# Antibody variants at an acidic surface of a bacterial rRNA maturation factor

An arginine set among glutamates marks this site on a bacterial rRNA maturation factor, where two helices flank a short, largely hydrophobic loop. The binder is an antibody Fv. All structures and outcomes here are computational predictions, and real binding may differ.

Target sequence: MIKVLVTKQSNYPVKVPAIKKKLADFFTQKGIVSDAEVTVAIVGEKKMKEIGAKYLKDGKLHNVLSFVAEDVKGKFVYPPDDKIRLGEIIVCYPVAVKESIEEGVLIDERVYELIEHGALHLLGFHHEDQV

Starting Fv: VH: QVQLVQSGAEVKKPGASVKVSCKASGYTFTKRTMHWVRQAPGQGLEWMGRISPRRGFTKYAPRLQDRVTMTRDTSTSTVYMELSSLRSEDTAVYYCARAGDGPTPMDYWGQGTTVTVSS VL: DVVMTQSPLSLPVTLGQPASISCKSSQSLEYRDGRYFLNWFQQRPGQSPRRLIYEVSNRDSGVPDRFSGSGSGTDFTLKISRVEAEDVGVYYCMQTVITPYTFGQGTRLEIK

Numbering is sequential along each chain and follows no antibody scheme. Antibody residues are labelled heavy or light, and all others belong to the target.

In the starting model, heavy CDR2 lies against that arginine, Arg110, and the surrounding glutamates. Heavy CDR1 meets the backbone of Glu103, heavy CDR3 covers Gly104 and Leu106, and the light chain reaches Leu106, Asp108 and Glu109. Each design is compared with the parent sequence, meaning the best design up to that point.

## Heavy CDR2 and the helical face

Binding is assessed for heavy R54A with heavy R55N, and the variant is predicted to bind far less strongly than the parent sequence. In the parent, heavy Arg54 forms salt bridges with Glu102 and Glu103, while heavy Arg55 hydrogen-bonds to Asn63 and His117. The variant cannot be placed reliably. Removing two long, positive side chains from an acidic surface is a plausible cause, though their effects are not separated.

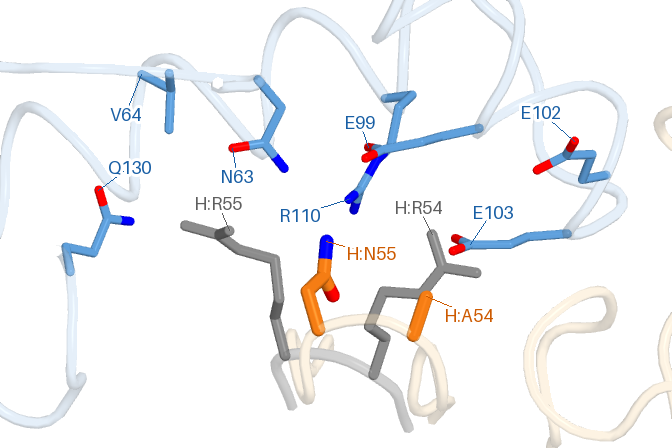
Heavy R54A and R55N near target Asn63, Glu102 and Glu103, with old side chains gray, new ones orange and target residues blue. The close-ups each come from a single predicted structure, whose polar contacts are dashed; a bond that most other predictions lack is treated as absent in the text.

The predicted affinity of the heavy S52E variant falls sharply. Heavy Ser52 hydrogen-bonds to Arg110, whereas the glutamate variant has no dependable binding geometry. Although its charge complements arginine, glutamate may be too long for this position.

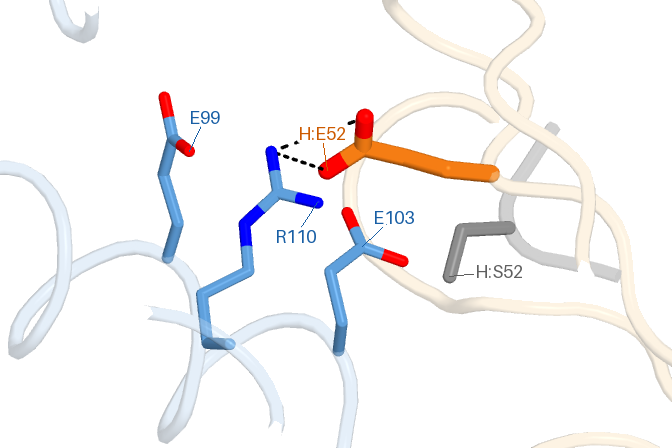
Heavy S52E beside target Glu99, Glu103 and Arg110.

Relative to the parent sequence, heavy S52R is expected to make a much poorer binder. The hydroxyl that bonds to Arg110 is again removed, and the complex is uncertain. Similar losses with opposite charges suggest a need for a small side chain.

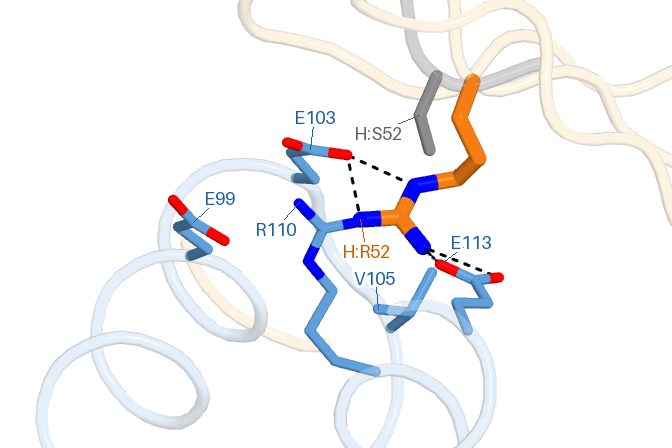
Heavy S52R among target Glu103, Val105, Arg110 and Glu113.

## The CDR3 loops

Assessed together, heavy G102K and light T96E give far weaker predicted binding. Heavy Gly102 only grazes Ile101, Gly104 and Val105, as light Thr96 does Leu106. No trustworthy arrangement emerges for the variant. Larger, charged groups may fit badly against this nonpolar stretch, but neither change can be singled out.

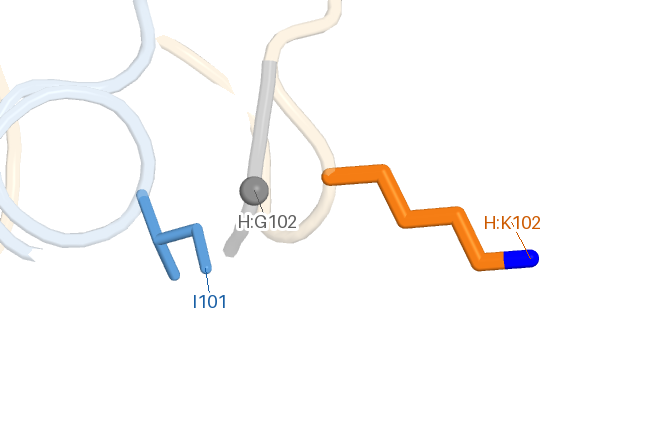
Heavy G102K next to target Ile101.

Computed affinity rises greatly for the light Y101N variant. Light Tyr101 rests against Glu109 and hydrogen-bonds to it. The asparagine makes no persistent target contact, and light Thr99 bonds to Glu109 instead. The smaller residue may let light CDR3 settle more favorably around the carboxylate, although this exchange hardly explains so large a gain. The change is carried forward.

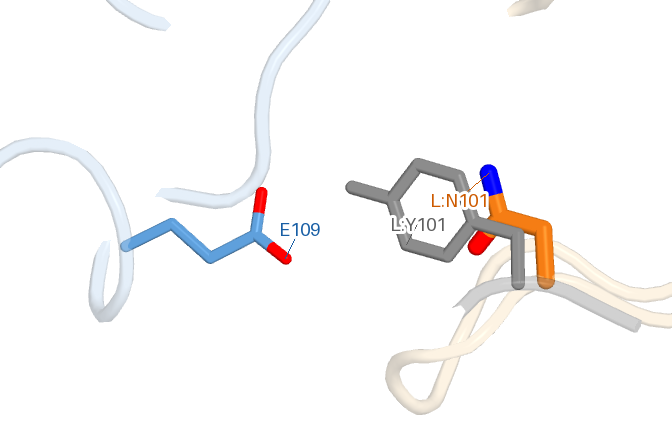
Light Y101N beside target Glu109.

## Charged and aromatic contacts of both chains

Against the updated parent sequence, heavy R54H yields a poorer predicted binder. Heavy Arg54 here forms salt bridges with Glu99, Glu102 and Glu103, while histidine only brushes Glu103. Being shorter and mostly neutral, histidine probably cannot engage the whole acidic cluster.

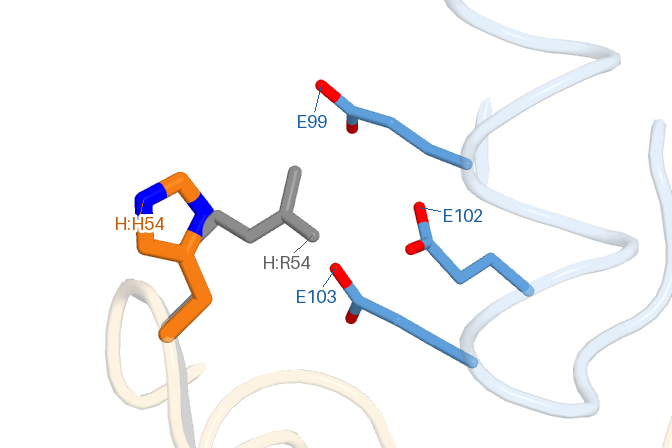
Heavy R54H facing target Glu99, Glu102 and Glu103.

When light R32S is assessed, modelled binding is weaker than the parent's. In CDR1, light Arg32 pairs with Asp108, lies against Ile107, and hydrogen-bonds to Tyr93 and the Pro13 backbone. Serine sustains none of these contacts, presumably for lack of reach and charge.

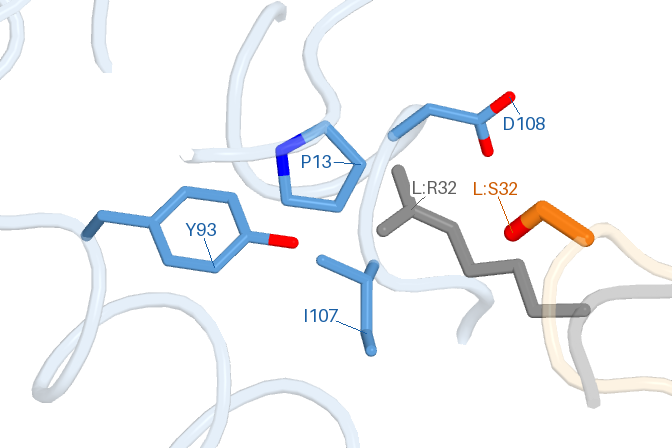
Light R32S with target Pro13, Tyr93, Ile107 and Asp108.

Expected affinity drops steeply for heavy F57K combined with light Y31V. Heavy Phe57 sits on a helical patch formed by Arg110, Glu113, Leu114 and His117. Light Tyr31 covers Leu106 and hydrogen-bonds to the Asp108 side chain and the backbones of Ile107 and Asp108. The variant's placement is unresolved, so the loss of either ring, or both, could be responsible.

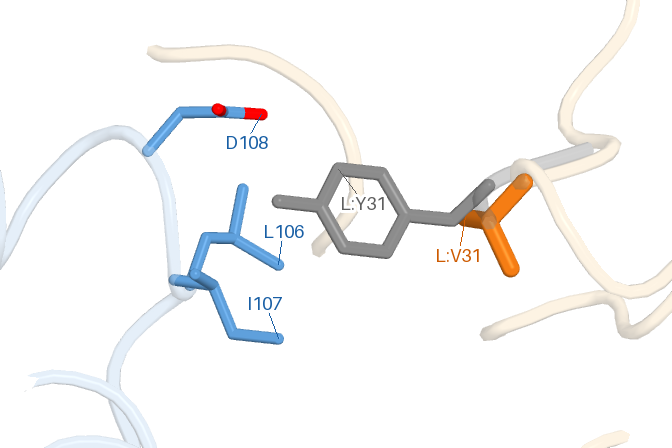
Light Y31V, overlaid on the parent's pose, near target Leu106, Ile107 and Asp108.

## Light CDR3 and heavy CDR1 and CDR2

Relative to the parent sequence, light I98H makes a better binder in the prediction. Neither isoleucine nor histidine holds a lasting target contact at this CDR3 position, and the bond from light Thr99 to Glu109 disappears. The contacts do not explain the gain. The histidine joins the parent sequence.

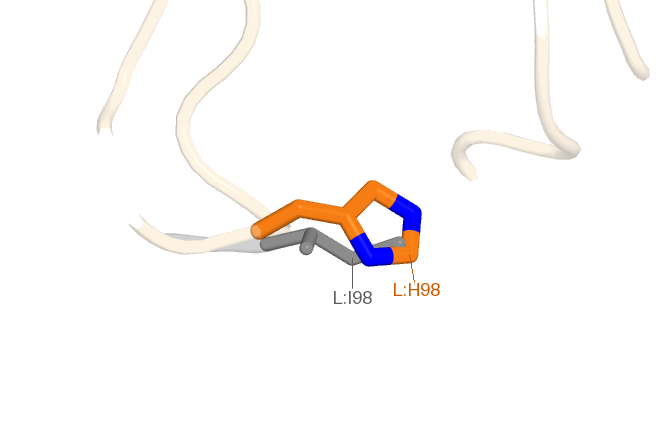
Light I98H, with no target residue near enough to be drawn.

Binding is next assessed for heavy R32K with heavy R55Q, and is predicted to be stronger. Heavy Arg32 only skims Glu102 and Glu103, whereas lysine hydrogen-bonds to the Glu102 backbone. Heavy Gln55 keeps the arginine's bond to Asn63 but gives up those to His117 and Gln130. The new backbone bond may help, though neither change is tested alone. Both are retained.

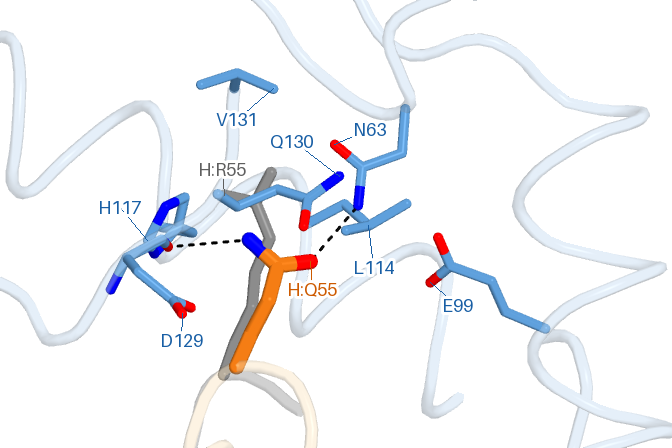
Heavy R55Q near target Asn63, His117 and Gln130.

The modelled affinity of the heavy T33Y variant decreases greatly. Heavy Thr33 touches Val105 and grips the Glu103 backbone through both its main chain and its hydroxyl. Tyrosine keeps the main-chain bond, loses the other, and adds bonds to Arg110 and Glu113. Neighboring contacts also shift: Arg110 bonds to heavy Gln55 in place of heavy Ser52, heavy Arg50 leaves Val105, and light Arg32 leaves Ile107. The bulky ring seems to gain its contacts at the expense of the surrounding fit.

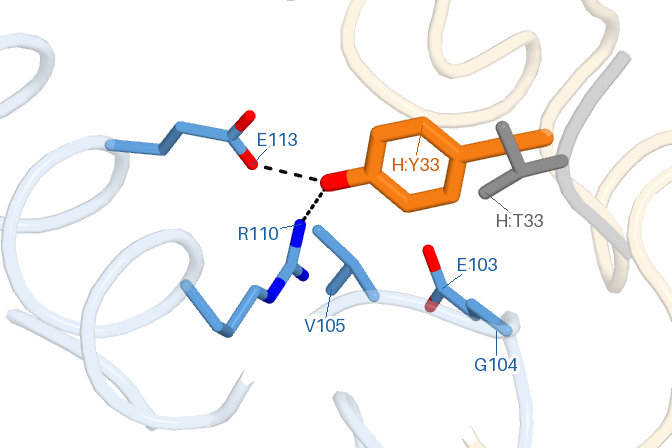
Heavy T33Y among target Glu103, Val105, Arg110 and Glu113.

Compared with the parent sequence, heavy G56L with heavy F57W gives a poorer computed binder. Heavy position 56 has no stable target contact before or after, and tryptophan covers the same helical patch as phenylalanine. However, the bonds from heavy Ser52 to Arg110 and from heavy Gln55 to Asn63 are lost. Either the larger ring or the replacement of a flexible glycine could distort the loop.

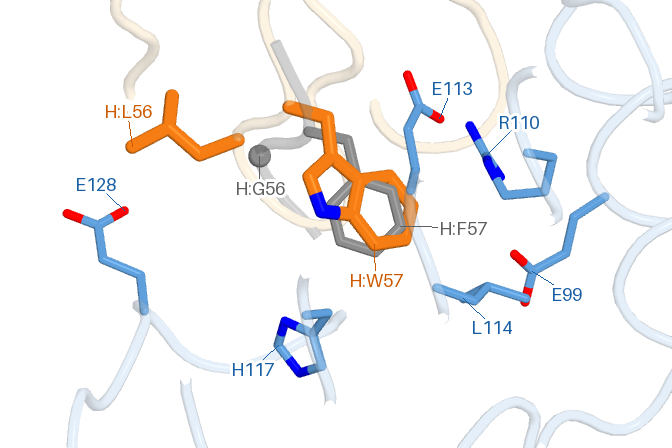
Heavy G56L and F57W with target Arg110, Glu113, Leu114 and His117.

On assessment, heavy S52Q is predicted to bind far less strongly than the parent sequence. Glutamine contacts and hydrogen-bonds to Glu103 in place of Arg110, which bonds to heavy Gln55 instead. Heavy Lys31 also stops resting on Glu102. Acidic, basic and neutral replacements all fare badly, which points to serine's small size and its bond to Arg110.

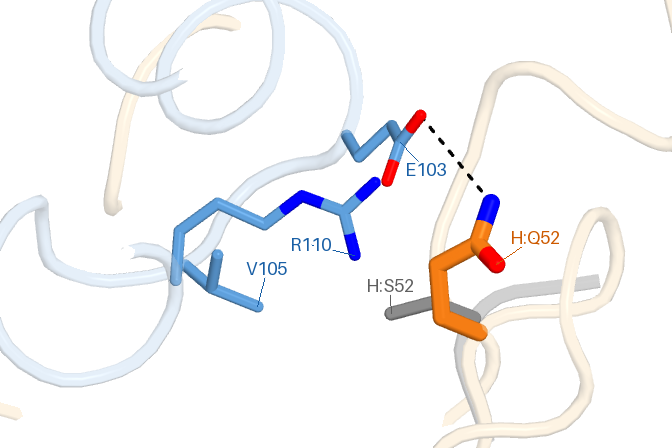
Heavy S52Q beside target Glu103, Val105 and Arg110.

Predicted affinity declines for heavy R54S with heavy Q55Y. Serine trades the salt bridges to Glu99 and Glu103 for a hydrogen bond to Glu103, while removing a positive charge close to Arg110. Tyrosine preserves the Asn63 bond and leans on His117 and Gln130. The lost ion pairs may outweigh the relieved repulsion, but the tyrosine could also contribute.

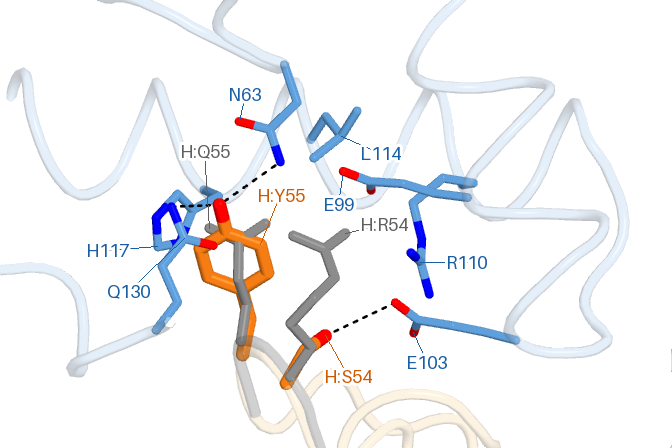
Heavy R54S and Q55Y near target Asn63, Glu99, Glu103, His117 and Gln130.

Relative to the parent sequence, heavy Q55Y alone is also expected to make a poorer binder. Like glutamine, tyrosine bonds to Asn63, and here it adds packing and a hydrogen bond with Glu99. These contacts do not account for the decline, but the result suggests that the serine need not explain all of the preceding loss.

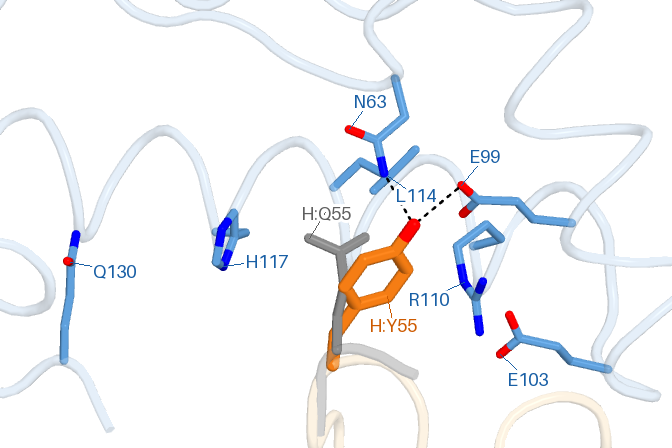
Heavy Q55Y with target Asn63, Glu99 and His117.

## Light CDR1 and the target loop

Binding of the light Y31K variant is computed to be far weaker than the parent's. Lysine loses the tyrosine's packing against Leu106 and its hydrogen bonds to Ile107 and Asp108, and brings a positive charge near target Lys15. Light Arg32 also releases Tyr93 and Ile107, and heavy Arg50 leaves Val105. Together with the earlier valine-containing design, this suggests that the site favors a ring bearing a hydroxyl.

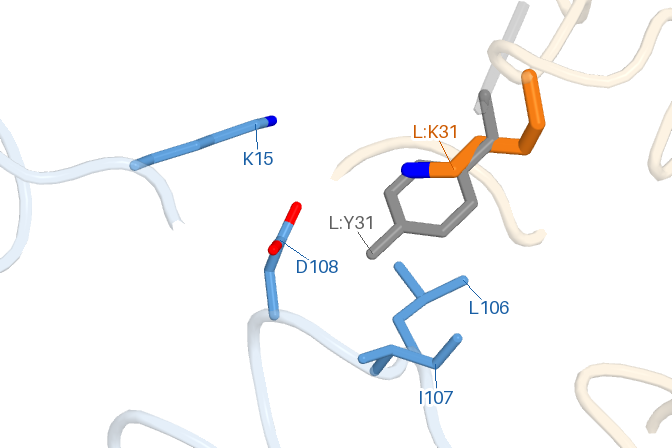
Light Y31K near target Lys15, Leu106, Ile107 and Asp108.

## The whole interface

The best design of the series carries heavy R32K and R55Q with light I98H and Y101N. It is predicted to bind far more strongly than the starting Fv, through a confidently modelled interface.

Final Fv: VH: QVQLVQSGAEVKKPGASVKVSCKASGYTFTKKTMHWVRQAPGQGLEWMGRISPRQGFTKYAPRLQDRVTMTRDTSTSTVYMELSSLRSEDTAVYYCARAGDGPTPMDYWGQGTTVTVSS VL: DVVMTQSPLSLPVTLGQPASISCKSSQSLEYRDGRYFLNWFQQRPGQSPRRLIYEVSNRDSGVPDRFSGSGSGTDFTLKISRVEAEDVGVYYCMQTVHTPNTFGQGTRLEIK

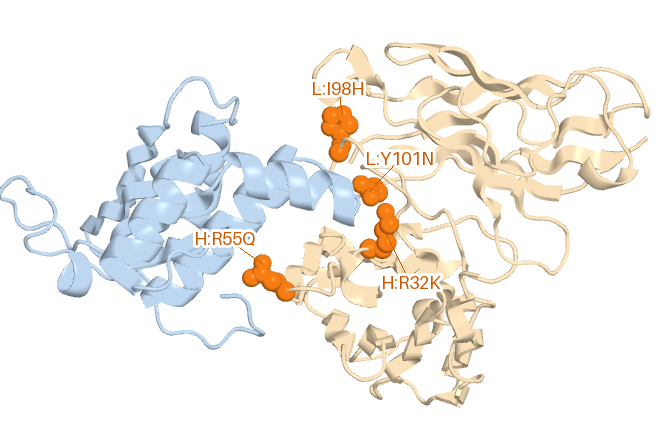
The final complex, with the target pale blue, the binder pale orange and side chains that differ from the start as orange spheres.

The predictions favor long, positive side chains facing the target's carboxylates: heavy Arg54 at Glu99 and Glu103, and light Arg32 at Asp108. Heavy Arg50 and heavy Lys31 form further salt bridges, although neither is varied. Aromatic rings cover the exposed hydrophobic patches, with light Tyr31 on Leu106 and heavy Phe57 beside Leu114.

Close to Glu103 and Arg110, the models prefer the small hydroxyl residues heavy Thr33 and heavy Ser52. They also favor asparagine over tyrosine at light 101, histidine over isoleucine at light 98, and heavy Lys32 paired with heavy Gln55. They disfavor enlarging heavy 33 or 52, placing tyrosine at heavy 55, shortening the arginines at heavy 54 or light 32, and exchanging light Tyr31 for a positive charge near target Lys15. On this surface, added contacts do not reliably improve predicted binding, particularly when they displace existing hydrogen bonds.